# Designing a helical minibinder against an ECF sigma factor

The surface this binder covers is built from helices, with nonpolar and aromatic side chains across the middle and charged ones around the rim. It belongs to an ECF-subfamily RNA polymerase sigma-70 factor from Parvularculaceae, and the binder is a minibinder of 73 residues. Every structure and binding verdict here is computed, and none has been measured.

Target sequence: MREYTARPERNASAVVSVGEESDEELASRVGGGDRLAAGALVARHADRIFATCYRMLGERAAAEDAAQETFMRLWKHASRWRPRGAKLETWLYRIAMNVCLDMLRRRKRMMSNAETVAFERADETPSALERIEANQTRAAVAAALAALPERQRAAIVLCHYQELSNIDAAAALDVSVEAVESLLSRARRSLREKLLSQRDELLEGARHGAANL

Starting binder: MADIADWFFTRMKRRLYREFGLSPTDADEDLEEDRRELVRAYYRAKDPDEFMEEFRRVYRRVRRKLRRLARRR

Folding the sequences together gives this model.
Amino acid sequence: MREYTARPERNASAVVSVGEESDEELASRVGGGDRLAAGALVARHADRIFATCYRMLGERAAAEDAAQETFMRLWKHASRWRPRGAKLETWLYRIAMNVCLDMLRRRKRMMSNAETVAFERADETPSALERIEANQTRAAVAAALAALPERQRAAIVLCHYQELSNIDAAAALDVSVEAVESLLSRARRSLREKLLSQRDELLEGARHGAANL
Amino acid sequence: MADIADWFFTRMKRRLYREFGLSPTDADEDLEEDRRELVRAYYRAKDPDEFMEEFRRVYRRVRRKLRRLARRR
Repeated sequence: MREYTARPERNASAVVSVGEESDEELASRVGGGDRLAAGALVARHADRIFATCYRMLGERAAAEDAAQETFMRLWKHASRWRPRGAKLETWLYRIAMNVCLDMLRRRKRMMSNAETVAFERADETPSALERIEANQTRAAVAAALAALPERQRAAIVLCHYQELSNIDAAAALDVSVEAVESLLSRARRSLREKLLSQRDELLEGARHGAANL
Repeated sequence: MADIADWFFTRMKRRLYREFGLSPTDADEDLEEDRRELVRAYYRAKDPDEFMEEFRRVYRRVRRKLRRLARRR
């Protein structure tokens, strides 16, 4: 019996079998109550789902909460999920985006206290002027992403950072492919404009800052 | 092979270590039984809501342990 004889090390053959199965086969097993299949799906997808949530929410704790909720919803709904030509990964991104957008909308409704979501900055380890400029560039990109309307940000996160096709991103966002293309076009234009403006400011500041160093 | 419970526990531990400024090597022996308890809860739970109740309970207990550890340093 699995639970009687199952220790993590003793189930190596089951883990290998699970590791070779398609996502759709694993999801079917999760729907039937197979807890090892659920673990295999987490092992395959958790890092990408967390990264997606982090880029949407801008803060590690919230991204962890969103990723956890995503996999709990996978567990809850796996028995009812039918592929119908769709990839499981696309369904996971759809769940993750719904969780993140709900959290962002909740933040906006509570912003009568005038607080704004602040994206986390990279840890600064100063050792050279080169690192200062690199940190400013990363901060500028993070700020530009945070300034995007939520659906534009979602399109960029799915298509550029997670490398989904426009078709798969459209399915994840529950919009038409044309809508994804429009969102990407607007997002790219806004990012280009903000980053060009920030580049000009950074170059101006670097000339003055470098002269003082 | 990690399961959902192991993944939840690992993320909880990382989050709490950051919160309290602990080294990654601190207190691992003290938390192993908490990890096993969460794994057992995952296999016993009827549904995700029941598992999440157990996870929140383990989370609060581990947080209290780690806060006390951090104060002693």

At the outset, the binder's helix 1 lays Ile4, Trp7 and Phe8 across a stretch of the target that includes Val42, Gln68, Phe71 and Met72. Farther along, its arginines meet the target's acidic Glu64 and Asp65. Helix 2 faces the target's Arg35, and helix 3 covers Met72 and Trp75. Each round makes a mutation in the running best and is judged against it.

## Around the target's Trp75, Gln68 and Arg35

Q: Round 1 makes D47G, in the loop leading into the binder's helix 3. What happens?

A: Predicted binding is improved, and D47G joins the running best. Asp47 only grazes the target's Trp75, and glycine does the same, so the contacts do not explain the gain. Glycine may let the loop turn more easily, or it may help to remove a charge from beside an aromatic ring.

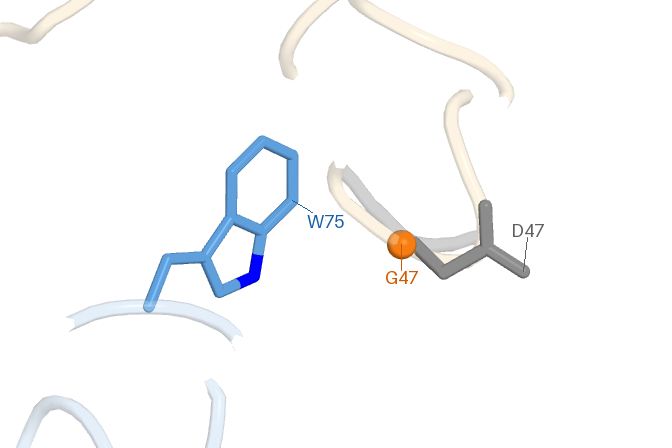
D47G beside the target's Trp75, with the old side chain in gray, the new one in orange and target residues in blue. Here and below, any dashes link polar atoms that lie close in one sampled model; the description keeps to bonds found in a majority of the models.

Q: In round 2, how does F55Y in helix 3 fare?

A: It underperforms in silico and is dropped. Either ring makes only glancing contact with the target's Gln68, but with tyrosine the binder's Pro48 stops packing against the target's Met72. The added hydroxyl may be awkward to accommodate, disturbing how helix 3 sits.

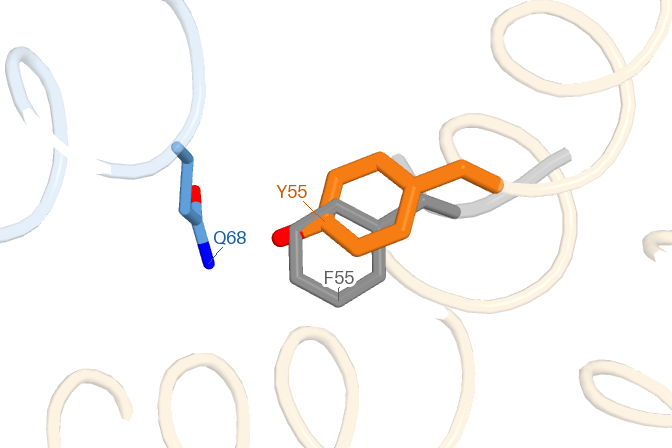
F55Y with the target's Gln68.

Q: Round 3 takes a hydroxyl off helix 2 with Y42F. What follows?

A: Predicted binding is reduced, so Tyr42 stays. Phenylalanine still packs against the target's Arg35 and Trp75, and its main chain still hydrogen-bonds to Arg35. What disappears is the bond from the tyrosine side chain to the backbone of Arg35. With the packing preserved, that bond is the likeliest reason to prefer tyrosine.

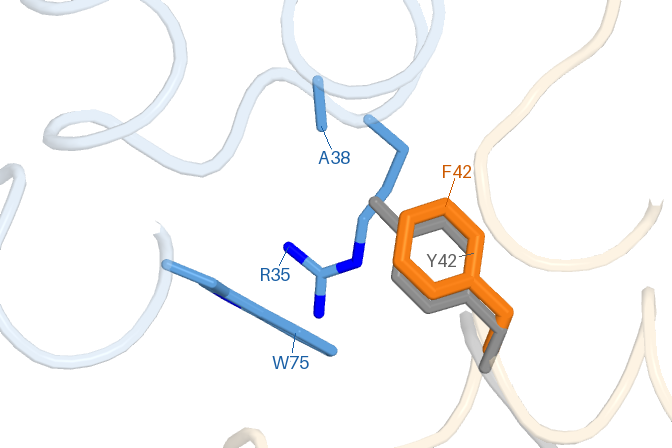
Y42F among the target's Arg35, Ala38 and Trp75.

## The charged rim and the packing beside it

Q: What does R15A, in helix 1, do in round 4?

A: It leaves predicted binding unchanged and is not adopted. Arg15 rests against the target's Ala61 and forms a salt bridge with Asp65, whereas alanine makes no lasting contact. The bridge from the binder's Arg18 to the target's Glu64 also goes. Ion pairs at a rim often contribute little because water competes for both partners, which may be the case here.

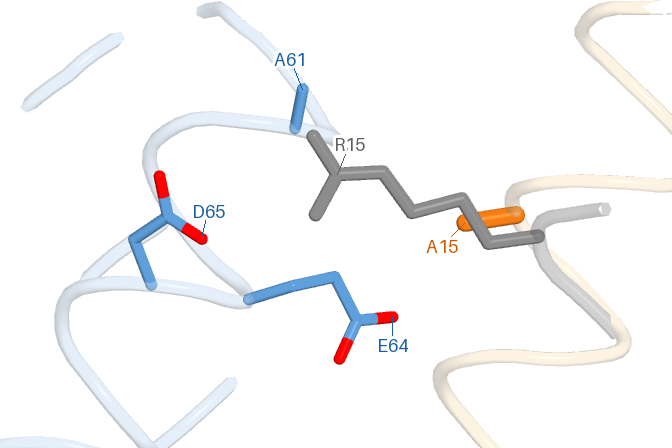
R15A opposite the target's Ala61, Glu64 and Asp65.

Q: Round 5 enlarges a loop residue just after helix 2 with A45L. How does it compare?

A: The mutation is computed to be unfavorable, and Ala45 remains. Both residues hydrogen-bond to the target's Arg35 through the main chain, and leucine finds no additional packing. A salt bridge appears between the binder's Asp49 and the target's Lys76, yet the design still falls behind. The contacts give no clear cause, though the loop may have little room for bulk.

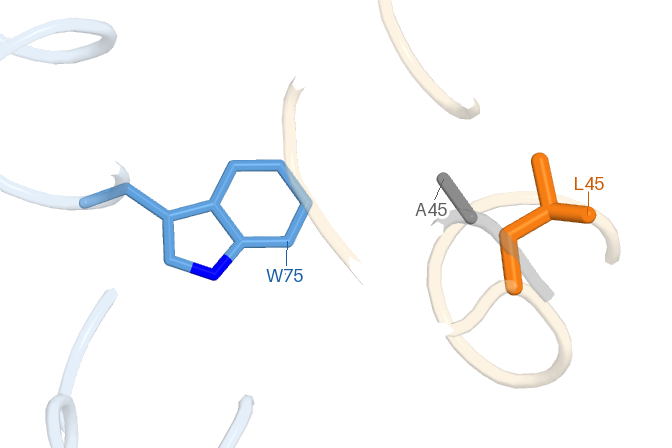
A45L near the target's Trp75.

Q: Round 6 tries F55L in helix 3. What is the result?

A: Predicted binding is sharply reduced, and Phe55 is kept. Leucine loses the light touch on the target's Gln68, and the binder's Ile4 comes away from the target's Met72. Both replacements at this position cost a Met72 contact elsewhere, which suggests that Phe55 supports the residues that do the packing.

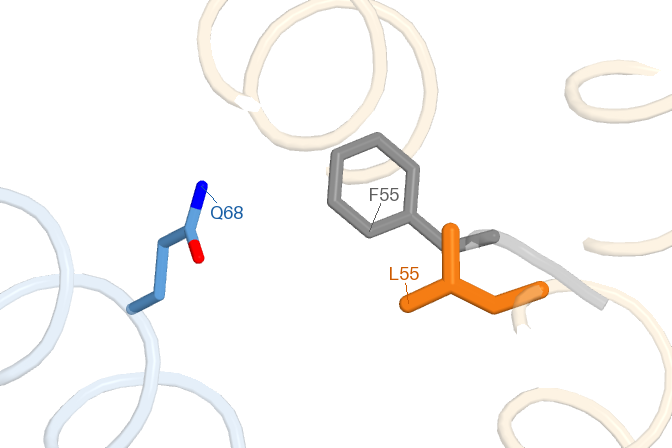
F55L with the target's Gln68.

Q: What comes of Y43Q, in helix 2, in round 7?

A: This variant underperforms the running best in silico and is set aside. Tyr43 packs against the target's Arg35, while glutamine hardly reaches it. The neighboring Tyr42 also loses its side-chain bond to the Arg35 backbone. An aromatic ring offers arginine a broad, flat surface that a flexible amide probably cannot match.

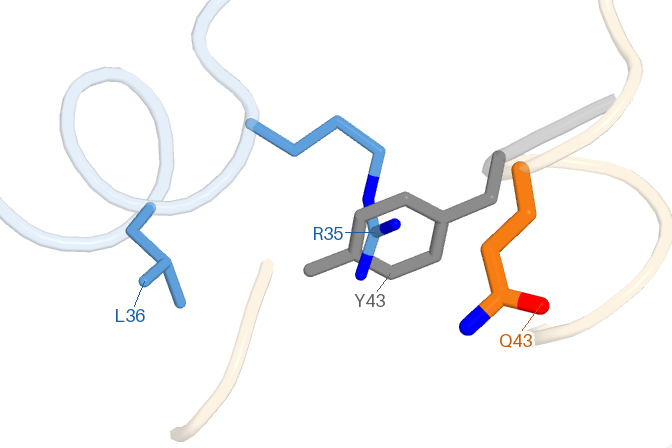
Y43Q beside the target's Arg35 and Leu36.

## Helix 1 and the Arg35 edge

Q: Round 8 adds a hydroxyl to helix 1 with F8Y. Where does that leave the design?

A: F8Y is computed to be strongly unfavorable and is discarded. Tyrosine packs against the target's Gln68 and Met72 just as phenylalanine does, but the contacts along the helix change. The binder's Ile4 loses the target's Ala38, and Trp7 loses Ala46. Meanwhile the binder's Arg11 and Arg14 gain salt bridges to the target's Asp65 and Glu64, respectively. The hydroxyl seems to unsettle the nonpolar packing, and the new ion pairs do not compensate.

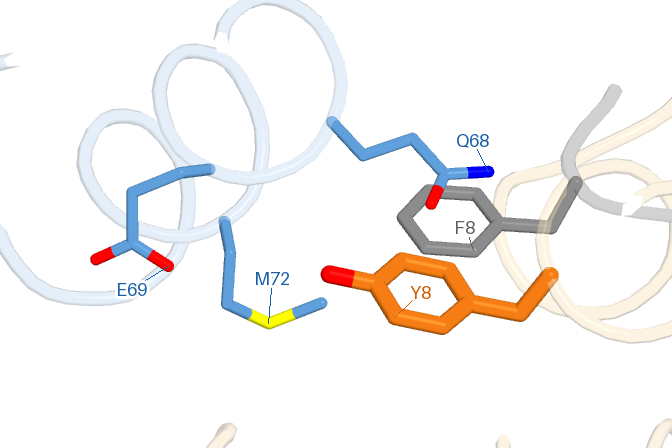
F8Y against the target's Gln68, Glu69 and Met72.

Q: One turn along the helix, what does R11H do in round 9?

A: Predicted binding is about the same, so the running best stands. Arg11 both packs against the target's Glu64 and pairs with its charge, while histidine merely brushes Glu64 and Gln68. Once again, a salt bridge at the rim appears dispensable.

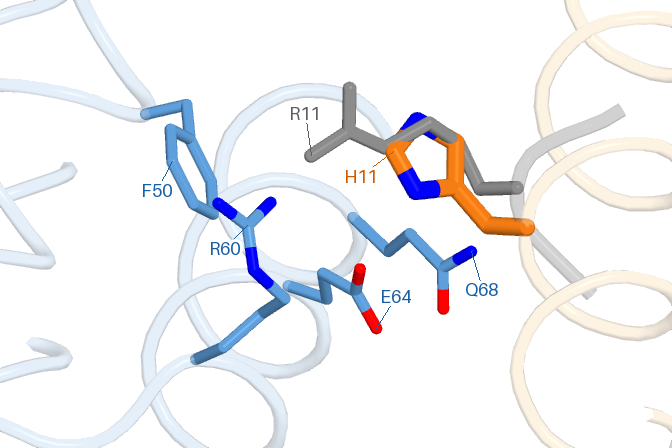
R11H near the target's Arg60, Glu64 and Gln68.

Q: Round 10 returns to helix 2 for Y43N. How does it do?

A: It underperforms by a wide margin in silico, and Tyr43 stays. Like glutamine, asparagine trades the ring's packing for a faint contact with the target's Arg35. It is also shorter and less comfortable in a helix, which could explain the larger penalty.

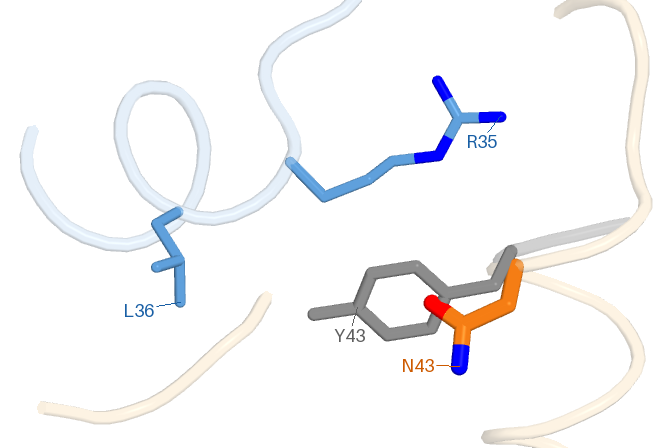
Y43N beside the target's Arg35 and Leu36.

## Along the face of helix 1

Q: In round 11 the mutation is R11V. What does it bring?

A: Predicted binding is improved, and the running best becomes D47G+R11V. Valine gives up the salt bridge but keeps the packing against the target's Glu64, which histidine largely lost. The binder's other arginines rearrange as well. Arg14 now pairs with Glu64, although it comes near the target's like-charged Arg60; Arg15 hydrogen-bonds to the backbone of the target's Ala61; and Arg18 lets go of Glu64 and no longer packs against Arg60. A compact nonpolar residue may fill this spot while leaving the acid to its neighbors.

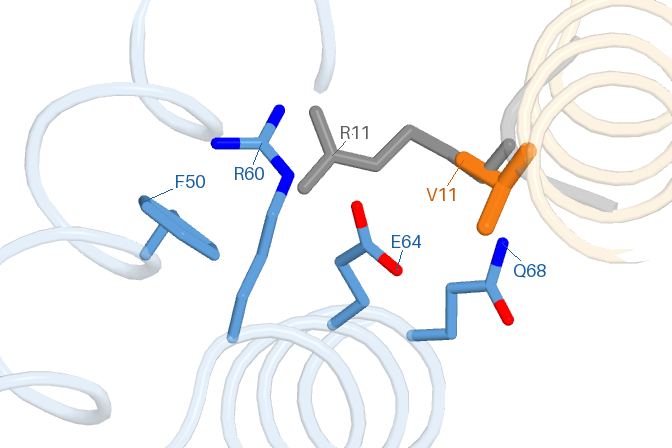
R11V near the target's Phe50, Arg60, Glu64 and Gln68.

Q: Round 12 places valine at another position with F8V. What is the verdict?

A: Predicted binding is greatly reduced, so Phe8 is retained. Valine reaches the target's Gln68 but not Met72. The binder's Ile4 loses both Ala38 and Met72 on the target, and Arg15 loses its bridge to Glu64, while Val11 picks up Gln68. Taken with F8Y, this suggests a site that needs the reach of a ring without a polar tip.

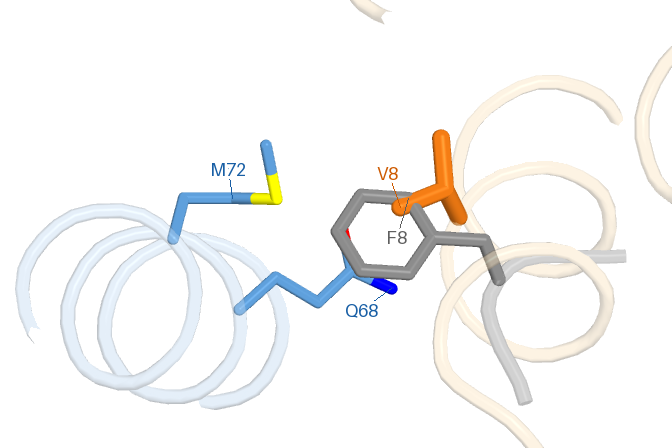
F8V against the target's Gln68 and Met72.

Q: What about D3E, just ahead of helix 1, in round 13?

A: Predicted binding is unchanged, and the mutation is not carried forward. Aspartate skims the target's Gly39, and the longer glutamate skims Ala40 and Ala43 too, without gripping any of them. The binder's Ile4 slips off the target's Met72, so losing that contact does not always bring a penalty.

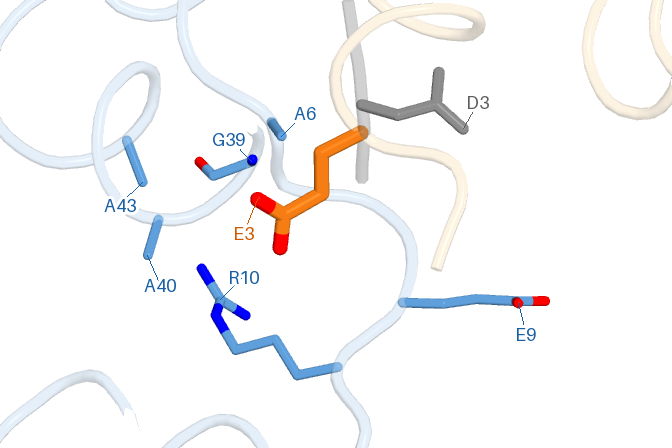
D3E near the target's Gly39, Ala40 and Ala43.

Q: Round 14 removes a charge with R15Q. How does the design respond?

A: It performs on a par with the running best in silico, and Arg15 remains. Glutamine preserves the packing against the target's Ala61 and the hydrogen bond to its backbone. The salt bridges to the target's Glu64 and Asp65 give way to a hydrogen bond with Glu64. Since alanine was also tolerated earlier, this position seems to have little need of its charge.

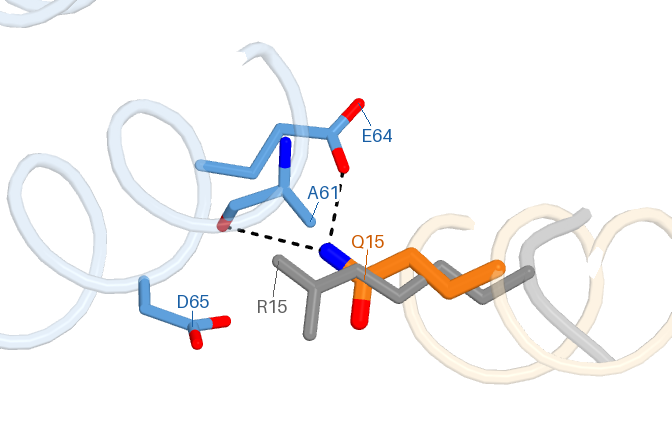
R15Q opposite the target's Ala61, Glu64 and Asp65.

## The start of helix 3

Q: Round 15 makes F51G in helix 3. What is the effect?

A: The mutation is computed to be highly unfavorable and is rejected. Phe51 packs against the target's Met72 and Trp75, and with glycine the prediction finds no reliable placement for the binder. Deleting the ring probably leaves a hollow in the nonpolar interface, and glycine may weaken the helix too.

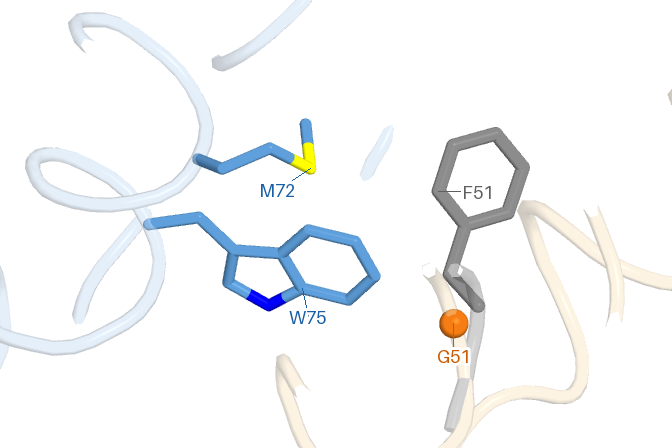
F51G, with the variant laid onto the earlier design's pose beside the target's Met72 and Trp75.

Q: How does D49L fare in round 16?

A: Predicted binding is steeply reduced, and Asp49 is kept. Leucine packs against the target's Lys76, which aspartate only grazes, but the whole binder shifts. Its Phe8 gains the target's Trp75 and Val11 gains Gln68, while Ile4 leaves Met72 and Arg15 leaves Ala61. A bulky nonpolar group here may draw the binder into a poorer fit overall.

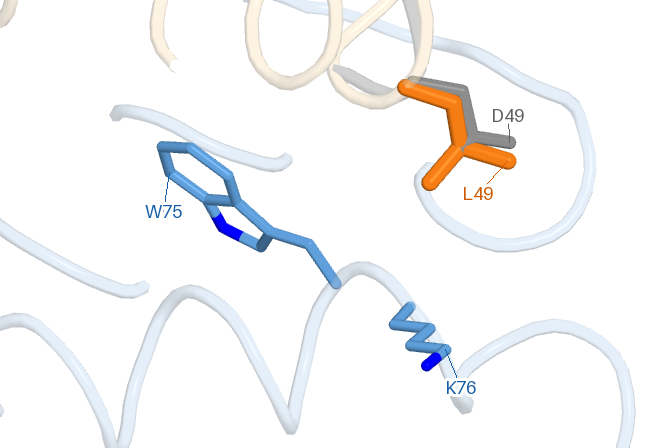
D49L by the target's Trp75 and Lys76, with the old binder laid onto the new pose.

Q: Next door, what does P48I do in round 17?

A: It underperforms badly in silico, so Pro48 stays. Proline nestles against the target's Met72, Trp75 and Lys76. With isoleucine the binder moves, and the new side chain lies against Asp34, Arg35, Ala38 and Trp75. The binder's Ile4 trades the target's Ala38 and Met72 for Gly39 and Trp75, and Trp7 loses Ala46. Proline's compact, rigid ring probably both starts the helix and sets its position on the target.

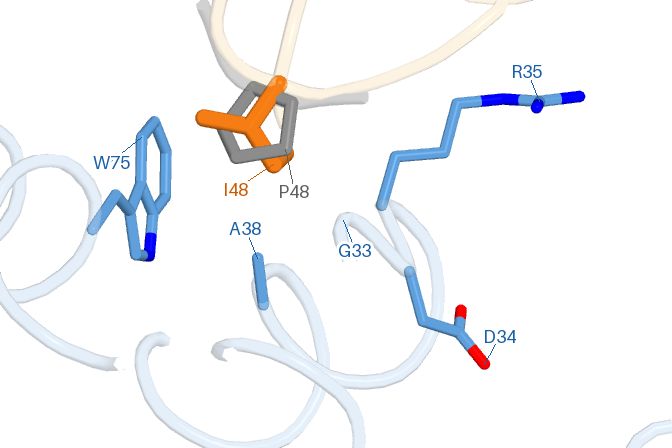
P48I among the target's Asp34, Arg35, Ala38 and Trp75, with the old binder laid onto the new pose.

Q: Round 18 makes D49A. What happens?

A: Predicted binding holds steady, and the running best is not replaced. Alanine gives up aspartate's slight contact with the target's Lys76 at no evident cost. The trouble with leucine therefore seems to lie in its nonpolar bulk more than in the missing charge.

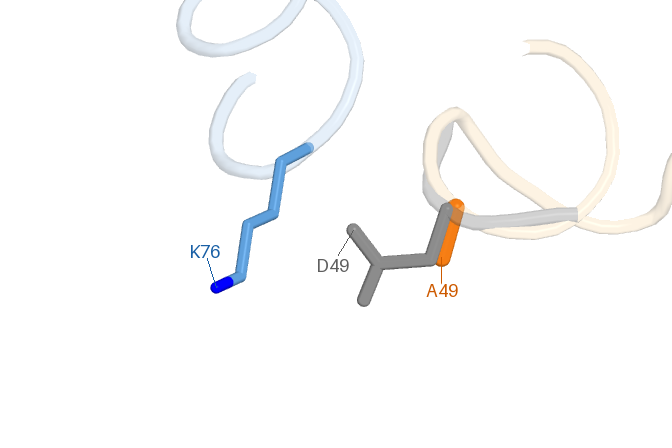
D49A near the target's Lys76.

## The whole interface

The overall best design is D47G+R11V. It far outperforms the starting binder in silico, and its interface is predicted with confidence.

Its sequence is: MADIADWFFTVMKRRLYREFGLSPTDADEDLEEDRRELVRAYYRAKGPDEFMEEFRRVYRRVRRKLRRLARRR

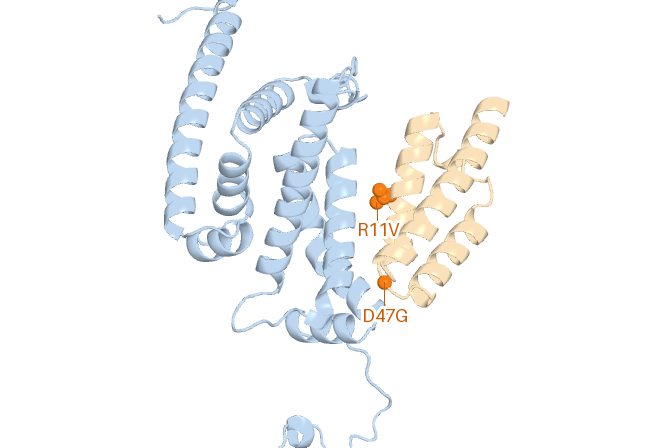
The final complex, with the target in pale blue, the binder in pale orange and the side chains that differ from the start as orange spheres.

The predictions favor a binder that covers the target's Met72 and Trp75 with closely fitted nonpolar side chains: phenylalanine at binder positions 8 and 51 and proline at 48, with Phe55 apparently supporting them. The binder's Ile4, Trp7 and Met52 complete the modelled packing, though none was mutated. At the target's Arg35, the predictions favor tyrosines, with Tyr42 supplying a hydrogen bond and Tyr43 a flat face.

Around the edges, they favor glycine at binder position 47, a small residue at 45, and valine at 11 against the target's Glu64. Positions 3 and 15 tolerate the changes tried, and individual salt bridges to the acidic rim appear to matter little. The predictions argue against shrinking the aromatic residues, adding a hydroxyl at 8 or 55, or putting bulky aliphatic side chains at 45, 48 or 49, even when a new contact comes with the change.